# Mutating a minibinder against phage tail protein X

The starting design was a 76-residue helical minibinder that laid its second helix across phage tail protein X from Desulfovibrio, with its first helix alongside. Nothing was tested at the bench: all structures and effects on binding are computed predictions.

Target sequence: MAAKTYRTVQGDAWDSIAYKLWAKEHFMHYLMAANPAHLDILVFTAGIELSVPALPVSSTTTEGLPPWMQ

Starting design: SDEFLEIILKALKTGNAKNLKNFARAFLYYLEDTPDLEDEEAIEEIIEKFEKNLPGENKKILKKIKKIYKEKKKKS

Structure prediction before any mutation:
């Protein structure tokens, strides 16, 4: 499977992107660790592609999961 | 992971003051998410750099970082 990416929009931040991806801004440290080249960015411009890492915790929440993972 | 600590230390050494708030928040969340802290020397160095460089408006975050670290250190 190809690695997942997220393309930023104007005004994105590390915490807001983590919330969009995982419903938890708390996970922003995983996103930052996967994207060390962009750590100097405070507020993103549109069109930056970030690598979205697989989280080490299980995906036990059914909210936002694909139907086949219920 | 241990890679996160190396990344944070490297970023702090380059002196990007504009992003220190995000580094401190990310570091706090890392400490909360890591059940067993193994690299205490790196963590203590990061805390020292935040003490020297974080603006006073972010001192609440630093207090939380120190509290969690002291609590987890006592369990090791």
């Amino acid at each position: 499977m190809a690695a997942k990416t997220y393309r930023t929009v104007q005004g994105d931040a590390w915490d807001s992107i983590a919330y969009k991806l995982w419903a938890k801004e708390h996970f922003m440290h995983y996103l930052m660790a996967a994207n060390p080249a962009h750590l100097d960015i405070l507020v993103f411009t549109a069109g930056i592609e970030l690598s979205v890492p697989a989280l080490p915790v299980s995906s036990t929440t059914t909210e936002g999961l694909p139907p086949w993972m219920q | 992971s241990d890679e996160f600590l190396e990344i944070i230390l490297k970023a702090l050494k380059t002196g990007n003051a504009k992003n220190l708030k995000n580094f401190a928040r990310a570091f706090l969340y890392y400490l909360e998410d890591t059940p067993d802290l193994e690299d205490e020397e790196a963590i203590e160095e990061i805390i020292e750099k935040f003490e020297k460089n974080l603006p006073g408006e972010n001192k609440k975050i630093l207090k939380k970082i120190k509290k969690i670290y002291k609590e987890k250190k006592k369990k090791s």

From the binder's first helix, Phe4 rested on target His29 and Ala33, and Ile7 reached the loop carrying Pro36 and Leu39. On the second helix, Asn19 hydrogen-bonded to that loop's backbone, while Phe23, Ala26, Tyr29 and Tyr30 covered a patch around target Met28, His29 and Met32. Binder Arg25 formed a salt bridge with target Asp15. Binder Glu32 and Asp33 hydrogen-bonded to target His26, and Asp33 also to His29.

Each mutant was compared with its parent sequence, the best design up to that point.

## D33S

Binder Asp33, hydrogen-bonded to target His26 and His29, was shortened to serine. The mutation was predicted to be very harmful, and the mutant could not be placed reliably on the target. A small, neutral hydroxyl probably could not replace a carboxylate spanning both histidines.

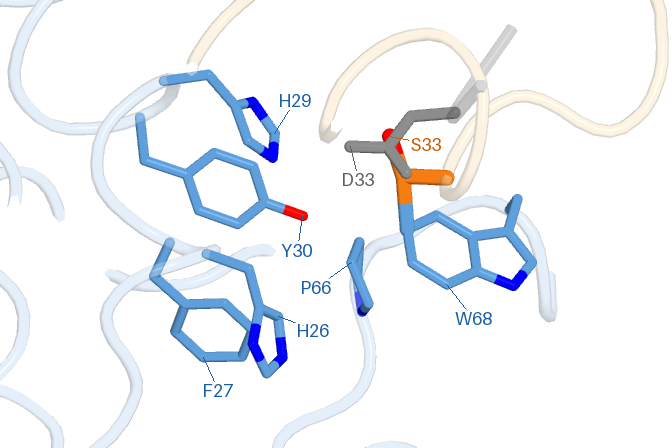
D33S, with the old side chain in gray, the new in orange, and target residues including His26 and His29 in blue. These views use one predicted model apiece and draw its polar contacts as dashes; the discussion ignores those that don't recur across predictions.

## N22M

Methionine replaced binder Asn22, which only grazed target Trp14, Met28, Met32 and Leu42. This was predicted to strengthen binding, and the mutant became the parent sequence. Met22 settled against Trp14 and Leu42, and binder Asn19 gained a hydrogen bond to the backbone of target Asp40. The longer, nonpolar side chain likely suited this hydrophobic patch better than an amide.

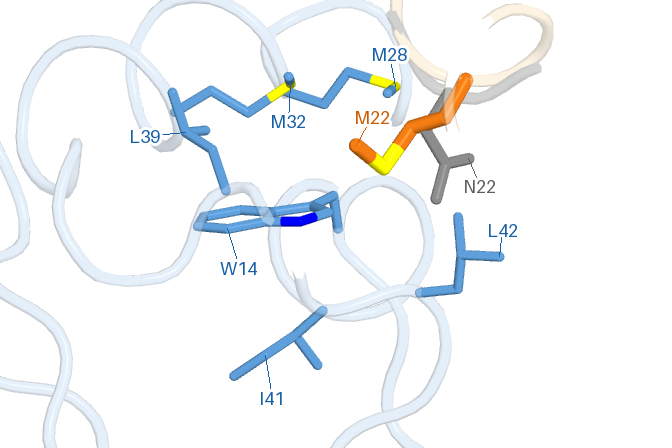
N22M among target Trp14, Met28, Met32 and Leu42.

## I7D

In the first helix, binder Ile7 lay against target Ala33, Pro36 and Leu39 and was changed to aspartate. The mutant was superior by the score, so I7D was carried forward. Asp7 touched only Pro36, but binder Arg25 gained packing against target Asp15 and Met28, and binder Glu32 against His26. The benefit may have come from a small shift in how the binder sat.

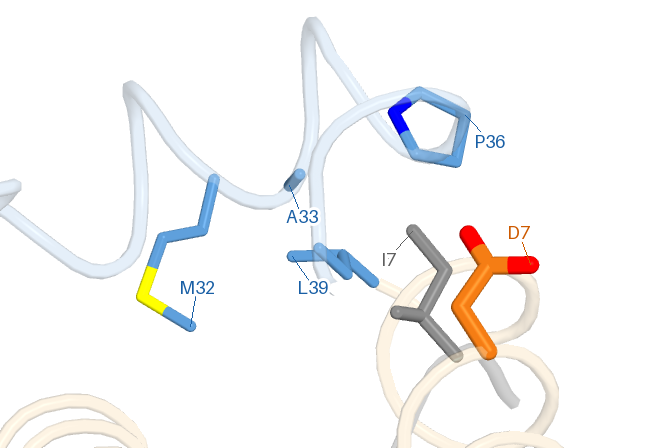
I7D beside target Ala33, Pro36 and Leu39.

## K18E

This mutation reversed the charge of binder Lys18, which just brushed target Leu42. It was predicted to be harmless but no help, and was not kept. Glu18 remained equally peripheral, suggesting that charge mattered little there.

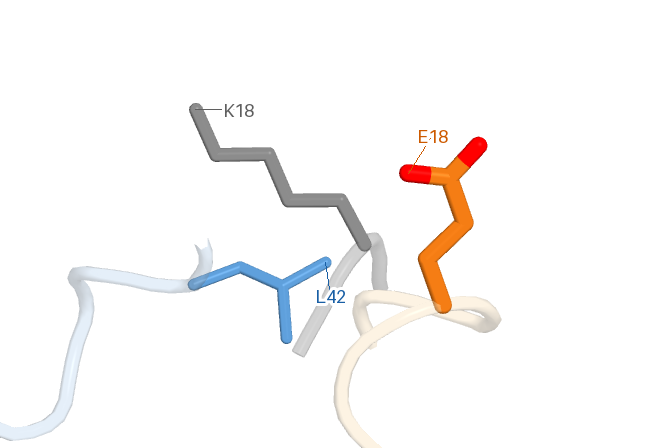
K18E near target Leu42.

## Y30K

Binder Tyr30, resting on target His29, became lysine. Predicted binding was essentially unchanged, and tyrosine stayed. Lys30 still lay against His29, perhaps using its aliphatic stem in place of the ring.

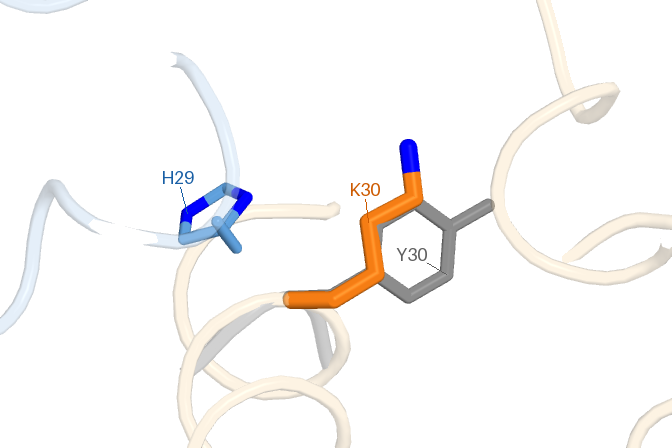
Y30K next to target His29.

## E32H

Histidine was substituted for binder Glu32, which leaned on target His26. The predicted effect was neutral, leaving the parent sequence in place. His32 made no lasting target contact, and binder Asp33 lost its hydrogen bond to His26, so neither interaction appeared indispensable.

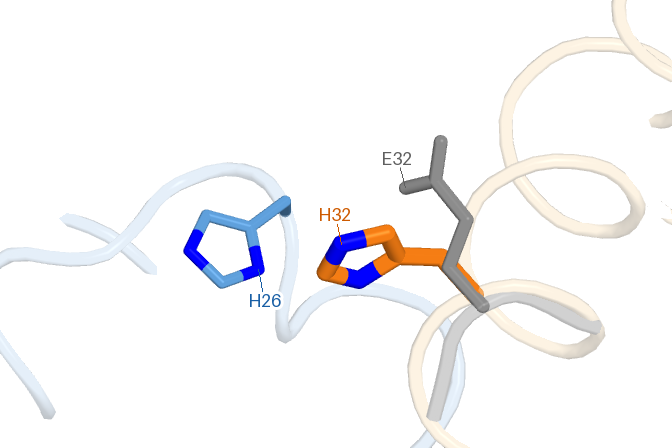
E32H with target His26.

## D33E

Binder Asp33, packed against and hydrogen-bonded to target His26 and His29, was lengthened to glutamate. This mutant was predicted to bind much more weakly. Glu33 left both histidines, instead touching target Phe27 and hydrogen-bonding to target Tyr30. Since the charge was preserved, the extra methylene probably put the carboxylate out of register.

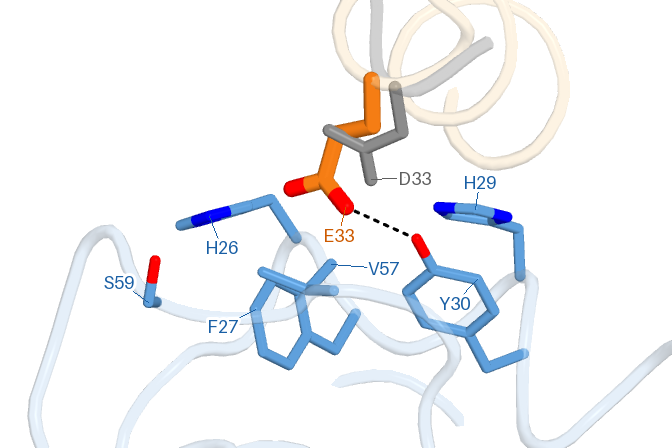
D33E amid target His26, Phe27, His29 and Tyr30.

## F23Y

Changing binder Phe23 to tyrosine added a hydroxyl to a ring that sat on target Met32 and Leu39. The mutant was about level with the parent sequence by the score and was set aside. Tyr23 traded that packing for a hydrogen bond to the Leu39 backbone, and gain and loss may have cancelled.

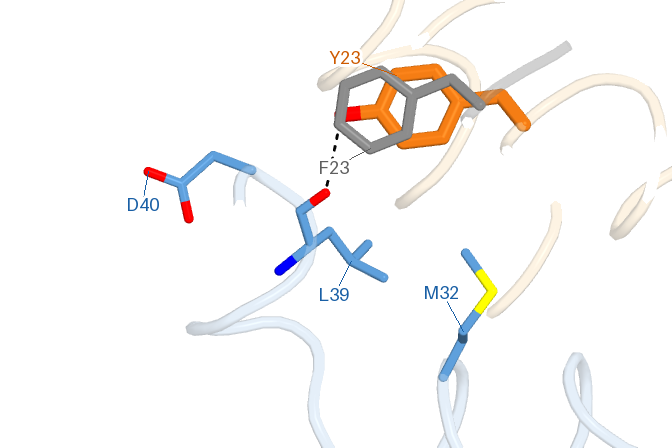
F23Y beside target Met32, Leu39 and Asp40.

## D7F, Y29N and Y30H

Binder Asp7, on target Pro36, became phenylalanine; Tyr29, on target His26, Met28 and His29, became asparagine; and Tyr30, on target His29, became histidine. Together they were predicted to weaken binding. Phe7 met target Leu39, and His30 scarcely reached His29. Asn29 kept both histidines and hydrogen-bonded to the His26 backbone, but lost Met28. Reduced aromatic coverage was a plausible cause, although no single mutation could be blamed.

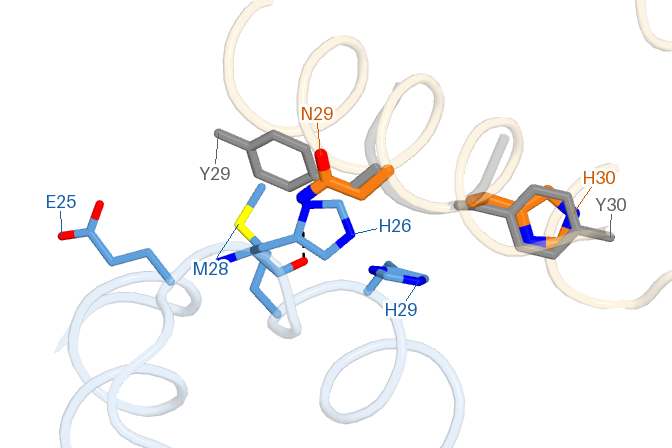
Y29N and Y30H facing target His26, Met28 and His29.

## R25Q

Glutamine replaced binder Arg25, which lay along target Met28 and formed a salt bridge with Asp15. The predicted effect was negative. Gln25 retained the Met28 contact but none with Asp15, pointing to the lost charge pair as the likely cost.

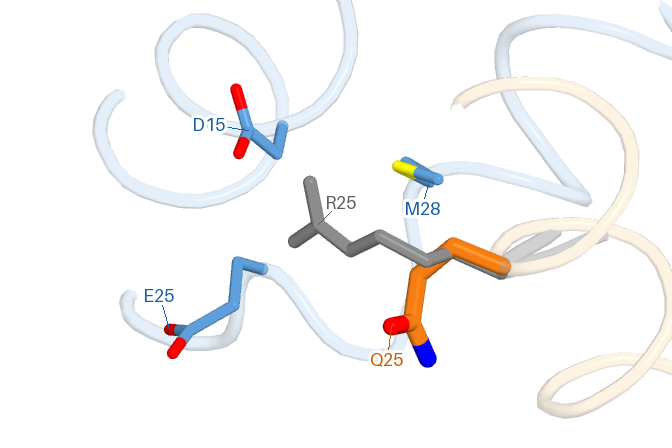
R25Q with target Asp15, Glu25 and Met28.

## F4M, D7A and E32G

Binder Phe4, against target His29 and Ala33, became methionine; Asp7, against target Pro36, became alanine; and Glu32, against target His26, became glycine. By the score, the combination was inferior. Met4 kept the old contacts and added target Met32, whereas Ala7 and Gly32 hardly reached the target. Lost packing or glycine's low helix propensity could have contributed, but the effects were not separable.

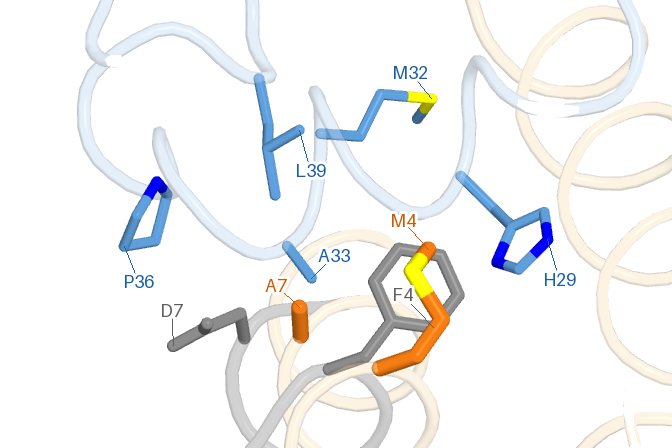
F4M and D7A near target His29, Met32, Ala33, Pro36 and Leu39.

## M22A, Y29R and Y30Q

Alanine replaced binder Met22, which contacted target Trp14 and Leu42. Arginine and glutamine replaced binder Tyr29 and Tyr30, which between them covered target His26, Met28 and His29. The set was predicted to weaken binding greatly, and no dependable binding arrangement emerged. Stripping nonpolar surface from two parts of the interface at once may explain this.

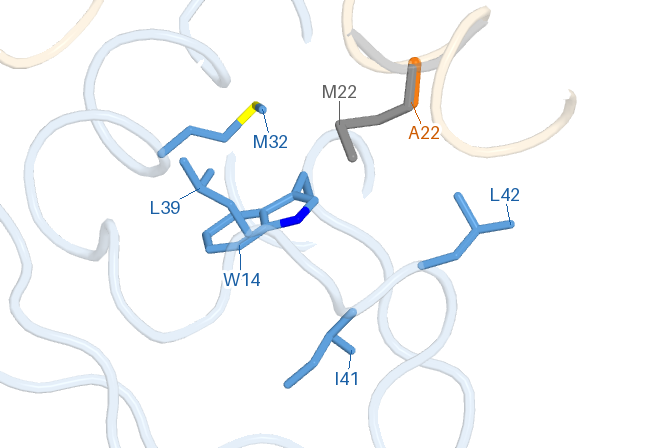
M22A, overlaid on the parent sequence's pose, near target Trp14, Met32 and Leu42.

## D33Q

Binder Asp33, the hydrogen-bonding partner of target His26 and His29, was changed to glutamine. The predicted effect was strongly negative, and the binder's position became uncertain. Glutamine can form hydrogen bonds, but it is longer and uncharged, and presumably could not reproduce aspartate's fit.

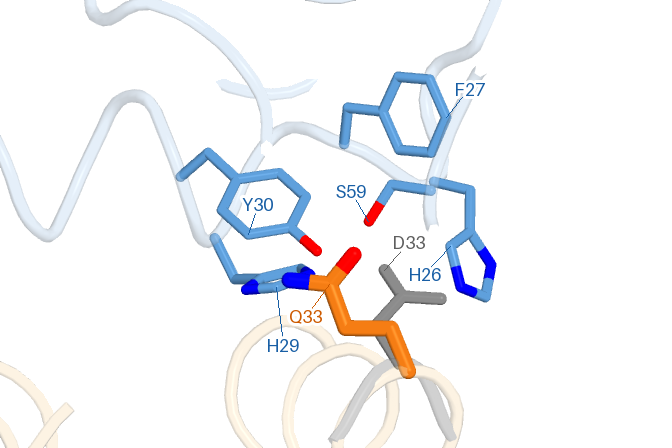
D33Q, superimposed on the parent sequence's pose, with target His26, Phe27, His29 and Tyr30.

## Y30F

Phenylalanine removed the hydroxyl from binder Tyr30, which rested on target His29. The change was predicted to be harmless, without enough benefit to be adopted. Phe30 made the same contact, implying that the hydroxyl contributed little.

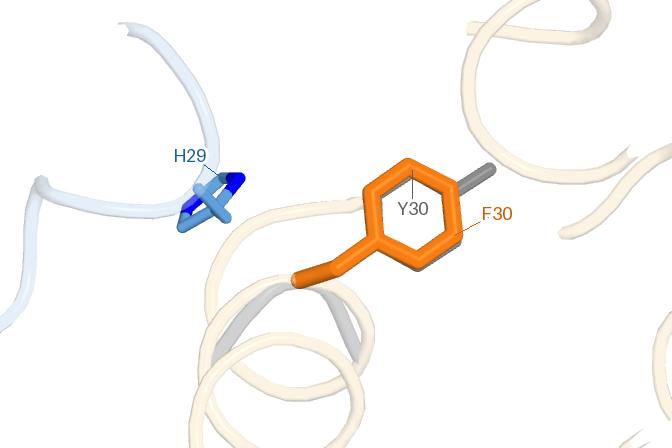
Y30F alongside target His29.

## K10R, F23L and A42L

Binder Phe23, seated on target Met32 and Leu39, became leucine. Binder Lys10 in the first helix and Ala42 in the third, neither in regular contact with the target, became arginine and leucine. The trio was predicted to be helpful and entered the parent sequence. Leu23 only skimmed Met32 and Leu39, and the other two new residues still made no consistent contact, while binder Asn19 gained packing against target Asp40. These contacts did not clearly explain the gain or show which mutation produced it.

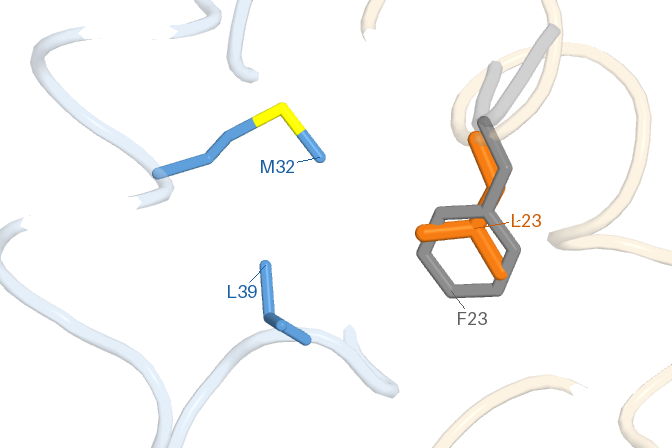
F23L beside target Met32 and Leu39.

## D33L

Nonpolar leucine replaced binder Asp33, which still hydrogen-bonded to target His26 and His29. The mutant was far inferior by the score. Leu33 nestled against target His26, Phe27, His29 and Met69, but this broader packing apparently could not compensate for losing the carboxylate's polar interactions.

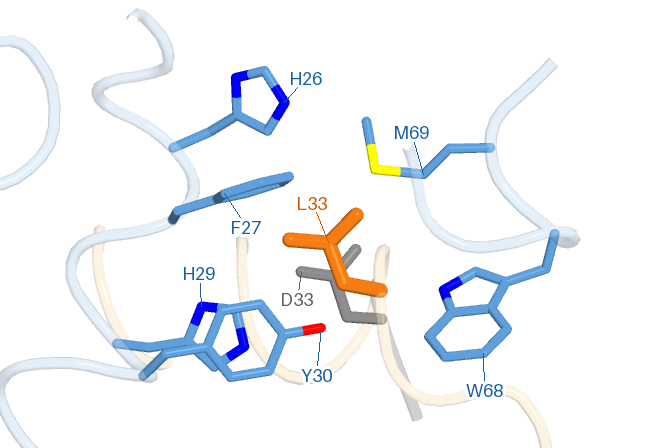
D33L among target His26, Phe27, His29 and Met69.

## E40L

In the third helix, binder Glu40 had no persistent target contact and was changed to leucine. Predicted binding hardly moved, and the mutation was dropped. The leucine likewise stayed clear of the target, which probably explained the lack of effect.

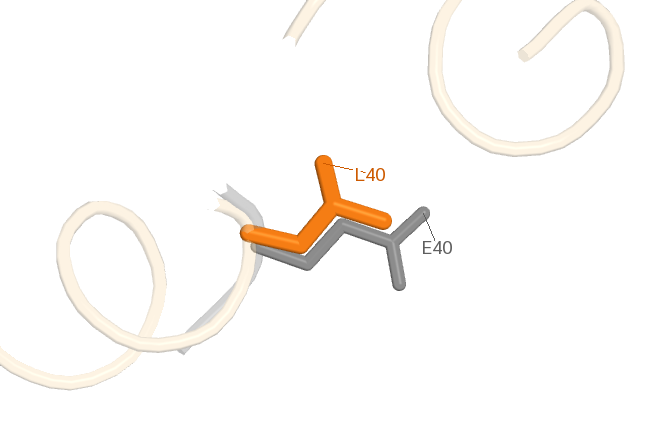
E40L, with the old binder overlaid on the new pose and no target residue near enough to draw.

## The final design and what the target wants

The best design carried I7D, K10R, N22M, F23L and A42L. It was predicted to bind much more tightly than the starting design, with a confidently modelled interface.

Final design: SDEFLEDILRALKTGNAKNLKMLARAFLYYLEDTPDLEDEELIEEIIEKFEKNLPGENKKILKKIKKIYKEKKKKS

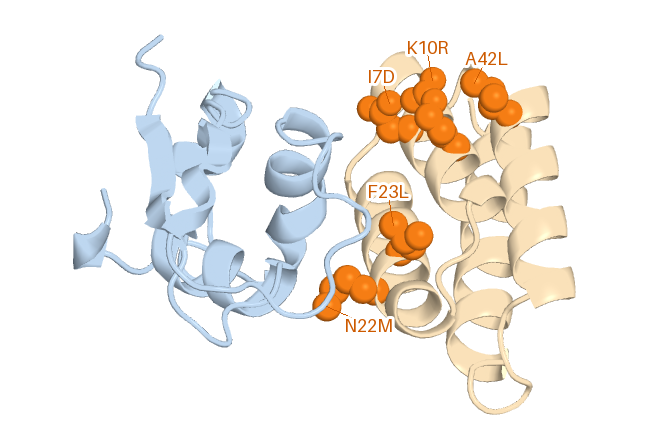
The final complex, with the target pale blue, the binder pale orange, and side chains that differ from the start as orange spheres.

The predictions favored a helix with nonpolar side chains in the middle and well-placed polar groups around them. The clearest preference was for aspartate at binder position 33, facing target His26 and His29: serine, glutamate, glutamine and leucine were all predicted to be very harmful. Arginine was favored at position 25 to pair with target Asp15, and methionine at 22 to cover target Trp14, Met28 and Leu42.

Binder Phe4, Ala26 and Tyr29 supplied packing across target His26, Met28, His29, Met32 and Ala33, while binder Asn16 and Asn19 hydrogen-bonded to the backbone of target Asp40 and Leu39, respectively. None of these binder residues was mutated alone, so their individual importance remained uncertain. Binder position 7 fared better with aspartate than isoleucine, and positions 18, 23, 30, 32 and 40 tolerated the single mutations tried.

The predictions argued against altering the length or charge of binder Asp33, neutralizing Arg25, or removing several nonpolar contacts together. They also warned against assuming that added packing can make up for a lost polar anchor.